Biochemist: Which surface does this minibinder cover on its target, a bacterial ChrR-like cupin domain-containing protein?

The target sequence is MNLTDGYVAAAVENAPVKELFPGIRLRSLWTGDNGAKAHVLEMDPGTSWEGLDVHEPGPEEVFVVSGTFNDGARDYPAGTFIHAPAGSSHIPQTTTGCTLFVFYPEG

The starting binder is GRPLTPAERERAAERLWEELREVFLEAKRAGDSEAKLENLRRNMRVLIAEFPDADFAREIREFLREN

The predicted pose of the binder on its target:
Amino acid sequence: MNLTDGYVAAAVENAPVKELFPGIRLRSLWTGDNGAKAHVLEMDPGTSWEGLDVHEPGPEEVFVVSGTFNDGARDYPAGTFIHAPAGSSHIPQTTTGCTLFVFYPEG
Amino acid sequence: GRPLTPAERERAAERLWEELREVFLEAKRAGDSEAKLENLRRNMRVLIAEFPDADFAREIREFLREN
Repeated sequence: MNLTDGYVAAAVENAPVKELFPGIRLRSLWTGDNGAKAHVLEMDPGTSWEGLDVHEPGPEEVFVVSGTFNDGARDYPAGTFIHAPAGSSHIPQTTTGCTLFVFYPEG
Repeated sequence: GRPLTPAERERAAERLWEELREVFLEAKRAGDSEAKLENLRRNMRVLIAEFPDADFAREIREFLREN
């Protein structure tokens, strides 16, 4: 048995990309069999979500890869893990620019 | 993952208001920059814009008049 059987690898630079707002891009890395989703969110310096971002009924797991992420209230520097419970909301924004890994374990 | 109802969105916004209020007061006590305080006010106004008739929107307006 090959220990890497079933591995999926996706390089961010090759991932499908969607611009959500000017200067804010979502890159889709992986969708699991149960509908779980892994993304990278890239936010240029000085950008903000246009409106309130409310999570669907599932939780969101976030890791700040680079820069400083602000959820509308608090700053989170690179190296921070954030668990956002279902039903939470935020206004994603950044002064410095940031890159986030985002995982939706329930879709 | 189903779409949230308007009521669920409103409750989520109310929770964010509660956190914004707490963070603002913490920042003010800590002597944080006016730029940070103004950004928090702007985020409070986003909630008013999306839910202008909610009870918490009235609370935000009153809070902003005093702060």

Structural biologist: Mostly loops. Two binder helices lie across the target's G51 to P57, D71 to R74 and G87 to I91, reaching Q93 on a strand. Every structure and binding outcome here comes from computation, not experiment. Each mutant is compared with the reference, the best design so far.

Biochemist: What does L40K do in the binder's second helix?

Structural biologist: It is predicted to diminish binding. L40 rests against the target's A73, and with lysine the complex has no reliable placement. A charged side chain is probably a poor partner for alanine's methyl group.

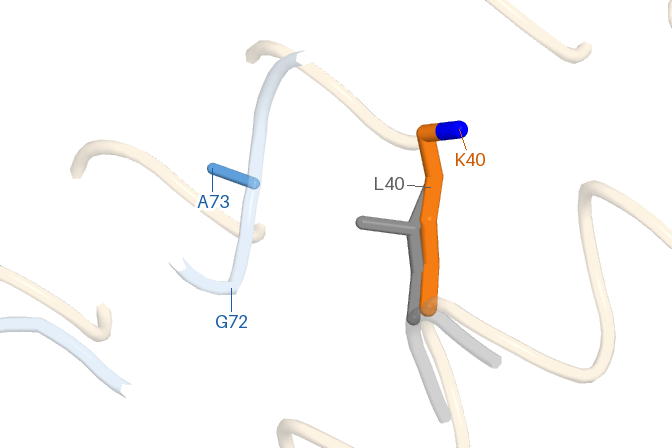
L40K near the target's G72 and A73, with the old side chain gray, the new one orange and target residues blue. Dashes in these pictures mark polar contacts in a single prediction; the text follows the consensus of the predictions, so the two can differ.

Biochemist: And R9M with N43T, one in each helix?

Structural biologist: The modelled interface deteriorates, leaving the pose uncertain. In the reference, R9 leans on the target's V54, while N43 nestles against G72 and I91 and hydrogen-bonds to Q93 and the G72 backbone. Shorter threonine may miss those partners, but either mutation could be responsible.

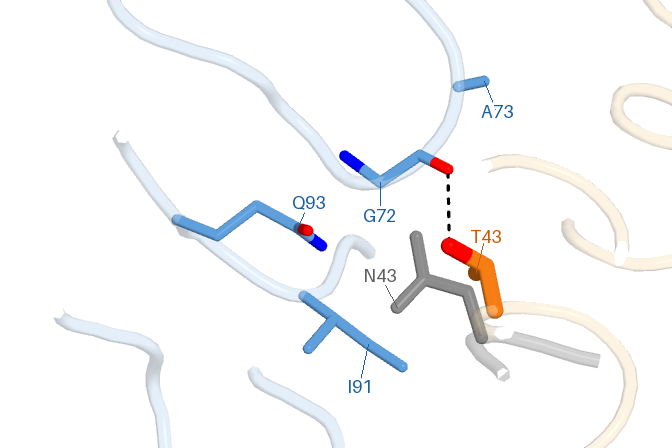
N43T beside the target's G72, A73, I91 and Q93.

Biochemist: What about R2E, in the opening loop?

Structural biologist: It is predicted to be neutral. R2 lies against the target's P57, which glutamate only grazes. Neither that contact nor the positive charge seems to matter much, so the starting design remains the reference.

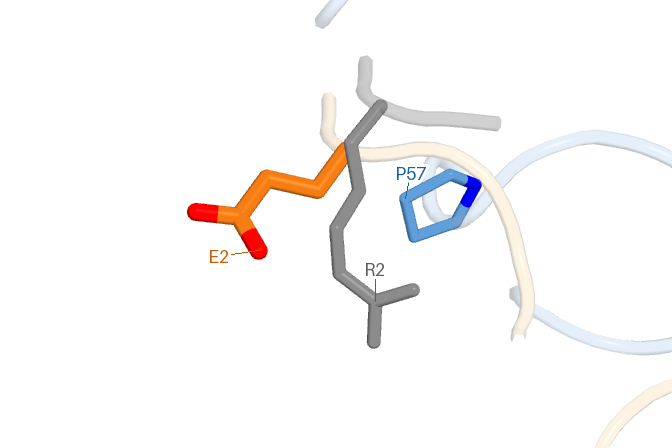
R2E next to the target's P57.

Biochemist: How does R9K with L47F fare?

Structural biologist: It ranks lower. The binder's R9 and L47 touch the target's V54 and L52 respectively, and the mutant has no dependable pose. Lysine keeps the charge and phenylalanine stays nonpolar, so shape may be the issue, though at which position is unclear.

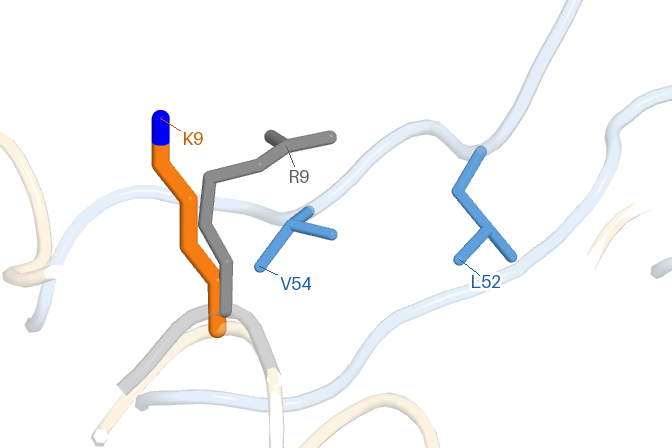
R9K with the target's L52 and V54.

Biochemist: What happens with N43Y?

Structural biologist: This is predicted to be strongly deleterious, and no trustworthy arrangement emerges. Asparagine's compact amide can both donate and accept hydrogen bonds, which suits the target's G72 backbone and Q93. A tyrosine ring probably cannot reproduce that geometry so close to I91.

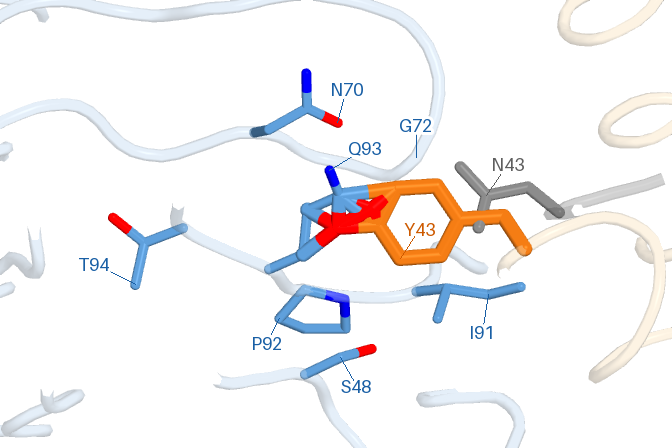
N43Y among target residues including G72, I91 and Q93.

Biochemist: And R9L together with E26P?

Structural biologist: The pair is predicted to diminish binding. The reference has R9 against the target's V54 and E26 in a salt bridge with its R74, whereas the mutant's pose is unresolved. Proline removes that charge and tends to disrupt helices, but I cannot separate its effect from leucine's.

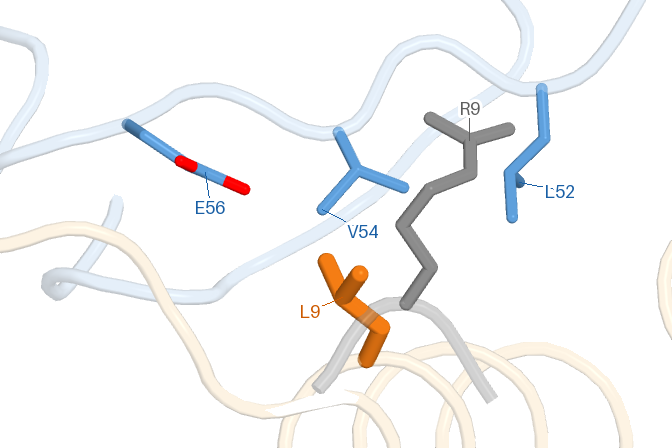
R9L near the target's L52, V54 and E56.

Biochemist: What about G1R with N43Q?

Structural biologist: That mutant ranks lower and cannot be placed with confidence. The binder's G1 only brushes the target's E56 and P57. Glutamine keeps the amide of N43 but extends it, perhaps overshooting G72 and Q93, although the new arginine could also contribute.

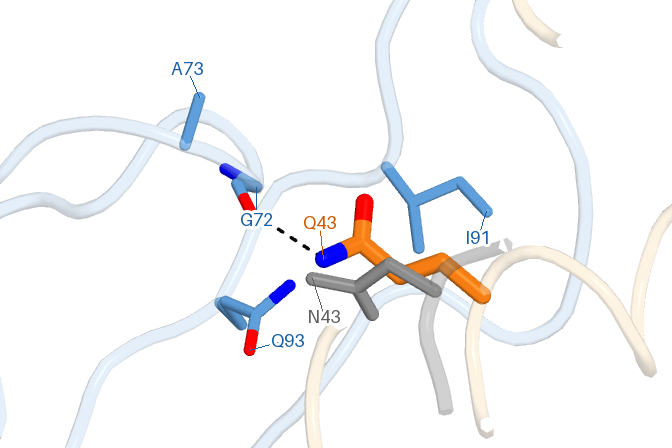
N43Q beside the target's G72, A73, I91 and Q93.

Biochemist: How about A12V and R15H, both in the first helix?

Structural biologist: The modelled interface deteriorates. A12 sits against the target's V54 and makes a backbone hydrogen bond with S89, while R15 bonds to the G87 backbone. With the mutant's pose in doubt, I cannot tell which contact suffers.

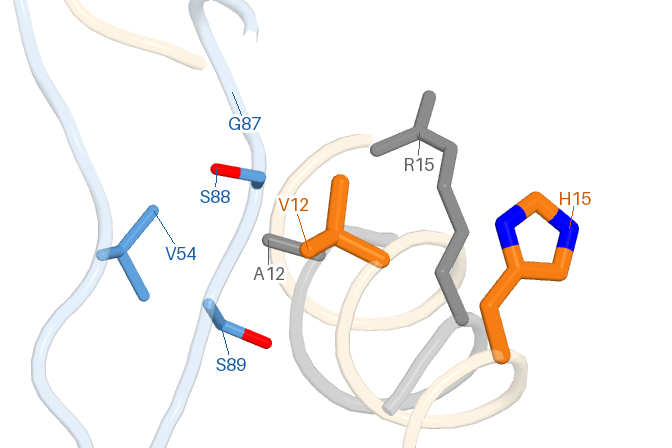
A12V and R15H with the target's V54, G87, S88 and S89.

Biochemist: And A12I alone?

Structural biologist: It is predicted to be deleterious, again without a convincing pose. Isoleucine branches right beside the backbone, which helices tolerate less well than alanine. That might disturb the close approach to the target's V54 and S89.

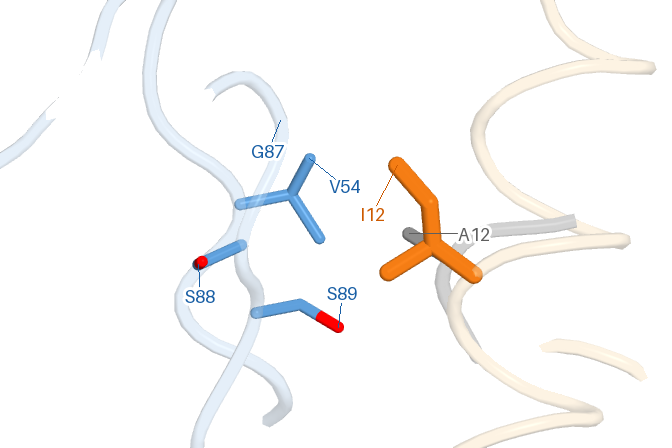
A12I facing the target's V54, G87, S88 and S89.

Biochemist: What does A12V do by itself?

Structural biologist: It also ranks lower, so valine needs no help from R15H to unsettle the model. Alanine's contacts with the target's V54 and S89 give way to an uncertain pose. Valine shares isoleucine's beta branch, a plausible common cause.

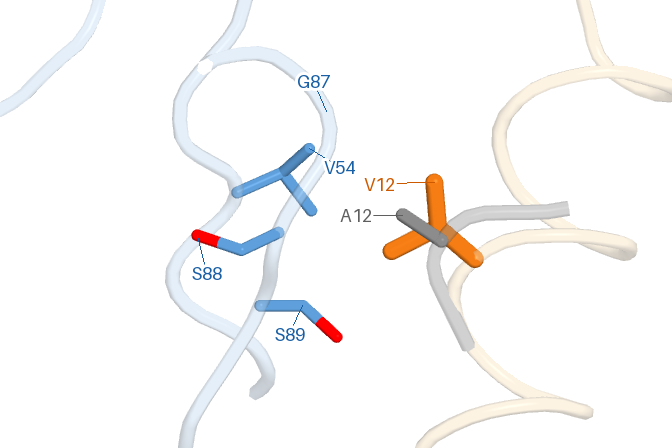
A12V facing the target's V54, G87, S88 and S89.

Biochemist: What about L4P, in the opening loop?

Structural biologist: It is predicted to boost binding greatly, and becomes the reference. Leucine touches the target's V54, E56 and P57, and proline keeps only V54 and E56. Nearby, the binder's R9 gains a hydrogen bond to the L52 backbone, and its E8 settles against E56 despite their like charges. Proline may stiffen the loop and help seat the first helix, since its own contacts do not explain the gain.

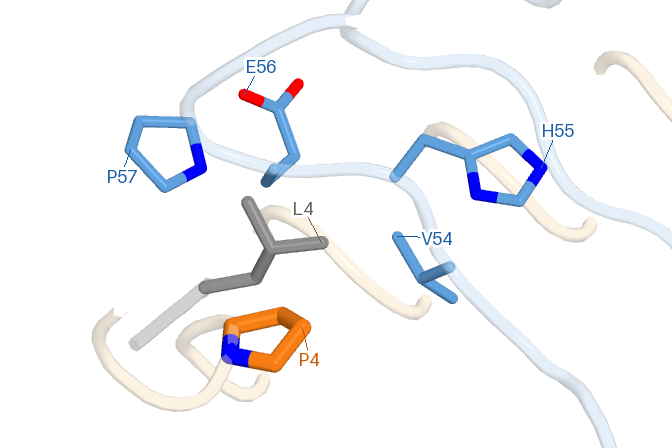
L4P alongside the target's V54, H55, E56 and P57.

Biochemist: With P4 in place, what does L16F do?

Structural biologist: The modelled interface improves. Leucine, in the first helix, meets the target's H90 and I91, while phenylalanine holds these and also reaches L52 and G72. The broad ring appears to fill the space between the target's loops more completely. F16 joins P4 in the reference.

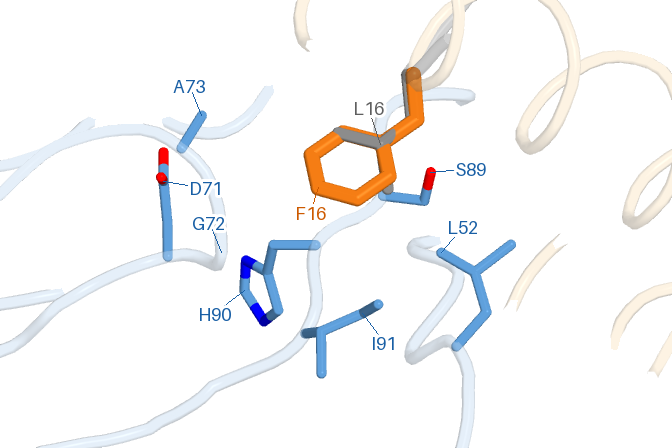
L16F among target residues including L52, G72, H90 and I91.

Biochemist: And R15Q?

Structural biologist: Predicted binding is essentially unchanged, and the reference keeps R15. Arginine lies against the target's G87 and hydrogen-bonds to its backbone, whereas glutamine hardly reaches it. That bond therefore looks dispensable.

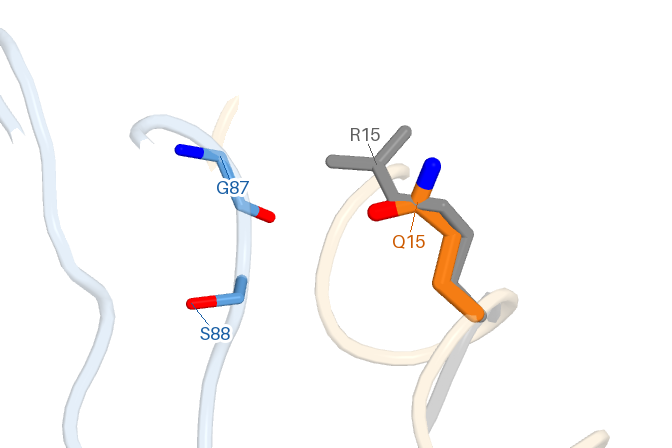
R15Q near the target's G87 and S88.

Biochemist: What about R2Q with R15A?

Structural biologist: Together they are predicted to be deleterious. Neither new residue keeps a consistent hold on the target, so the contacts with P57 and G87 both go. Each position has tolerated a different mutation alone. Losing both contacts may add up, or alanine may simply be too short.

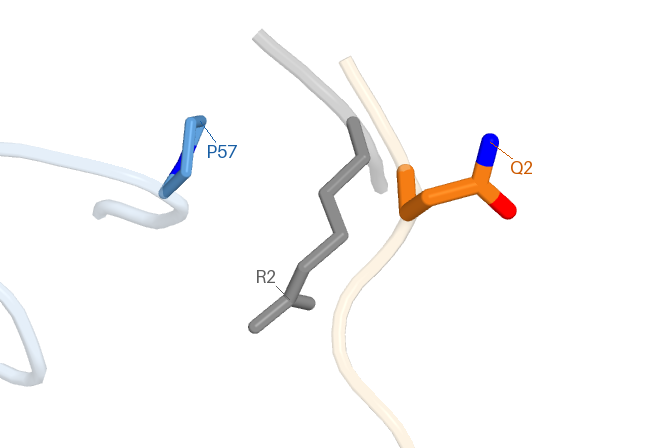
R2Q next to the target's P57.

Biochemist: How does E50D fare, in the second helix?

Structural biologist: It ranks lower. In the current reference E50 only skims the target's L52, and aspartate skims G51 and L52, so the contacts explain little. Aspartate's weaker preference for helices is one possible reason.

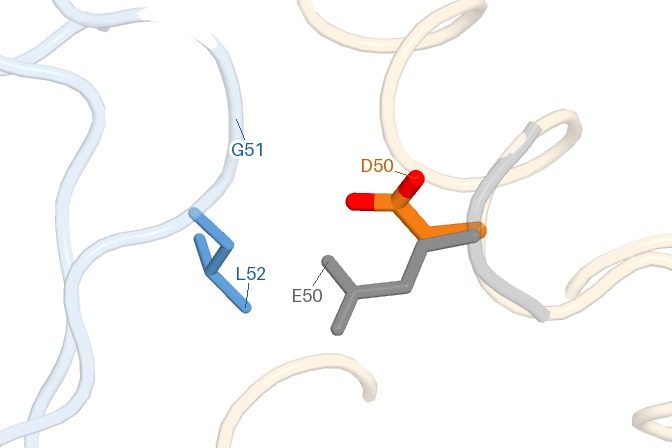
E50D beside the target's G51 and L52.

Biochemist: And A12Y with E19R?

Structural biologist: The combination is predicted to be beneficial, and both mutations enter the reference. Tyrosine keeps alanine's contact with the target's V54 and the backbone bond with S89, and adds G87. It is large but has no beta branch, so bulk alone seems not to be the obstacle here.

The binder's E19 touches A73 and sits near the target's D71, acid against acid. Arginine instead forms a salt bridge with D71 and a hydrogen bond to Y76, though it is close to the positive R74.

Elsewhere, the binder's F16 gains S89, its E50 bonds to the L52 backbone and its F51 meets L52. Its R2 leaves P57, while P4 and E8 draw away from E56. Neither mutation can take sole credit.

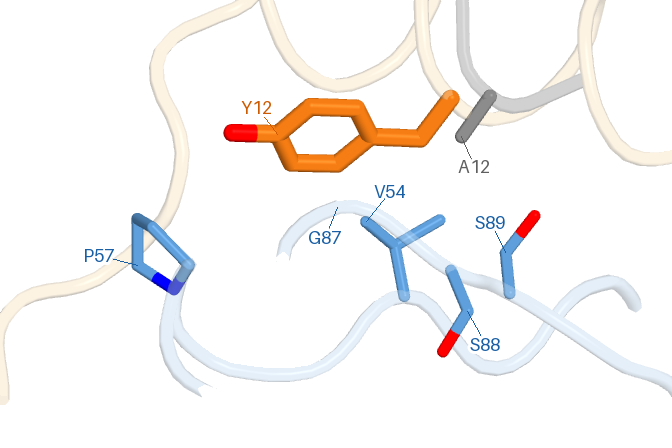
A12Y with the target's V54, P57, G87, S88 and S89.

Biochemist: What does F51L do, in the loop after the second helix?

Structural biologist: It is predicted to be neutral. Leucine loses the ring's contact with the target's L52, and the binder's E50 loses its hydrogen bond there. Both seem to add little, and the reference keeps F51.

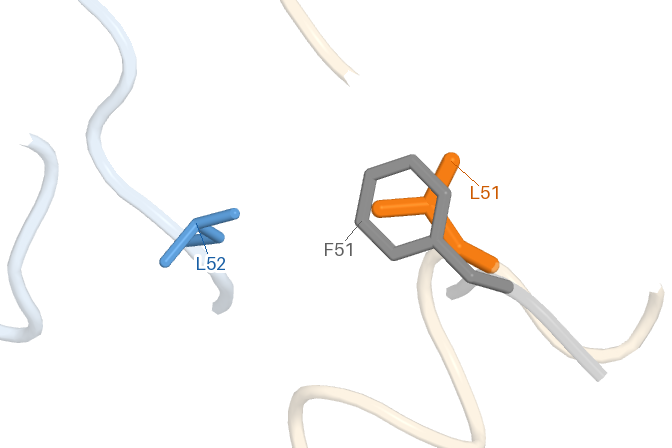
F51L near the target's L52.

Biochemist: Which design is best overall?

Structural biologist: The one carrying L4P, A12Y, L16F and E19R. It ranks far higher than the start, with a confidently predicted interface.

Its sequence is GRPPTPAERERYAERFWERLREVFLEAKRAGDSEAKLENLRRNMRVLIAEFPDADFAREIREFLREN

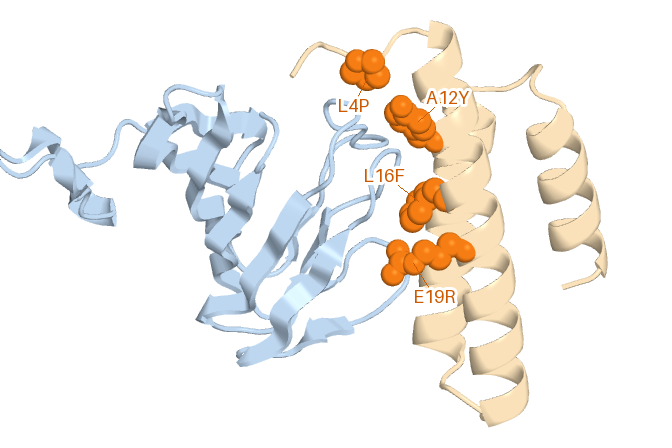
The final complex, with the target pale blue, the binder pale orange and side chains that differ from the start as orange spheres.

Biochemist: So what does this target want from a binder?

Structural biologist: The predictions favor proline at binder position 4, beside the target's V54, and an aromatic ring at 16, between L52, G72, H90 and I91. As a pair, they favor tyrosine at 12, against V54 and G87, and arginine at 19, facing D71 and Y76.

They also favor keeping N43's compact amide for G72 and Q93, and nonpolar L40 against A73. The binder's L20, V23, V46 and L47 supply further nonpolar packing, R9 covers V54, E26 pairs with R74 and N39 bonds to Q93, though no mutant isolates their contributions. Positions 2, 15 and 51 each tolerate a single mutation.

The predictions argue against beta-branched residues at 12, lysine at 40, aspartate at 50, combining R2Q with R15A and, most strongly, tyrosine at 43.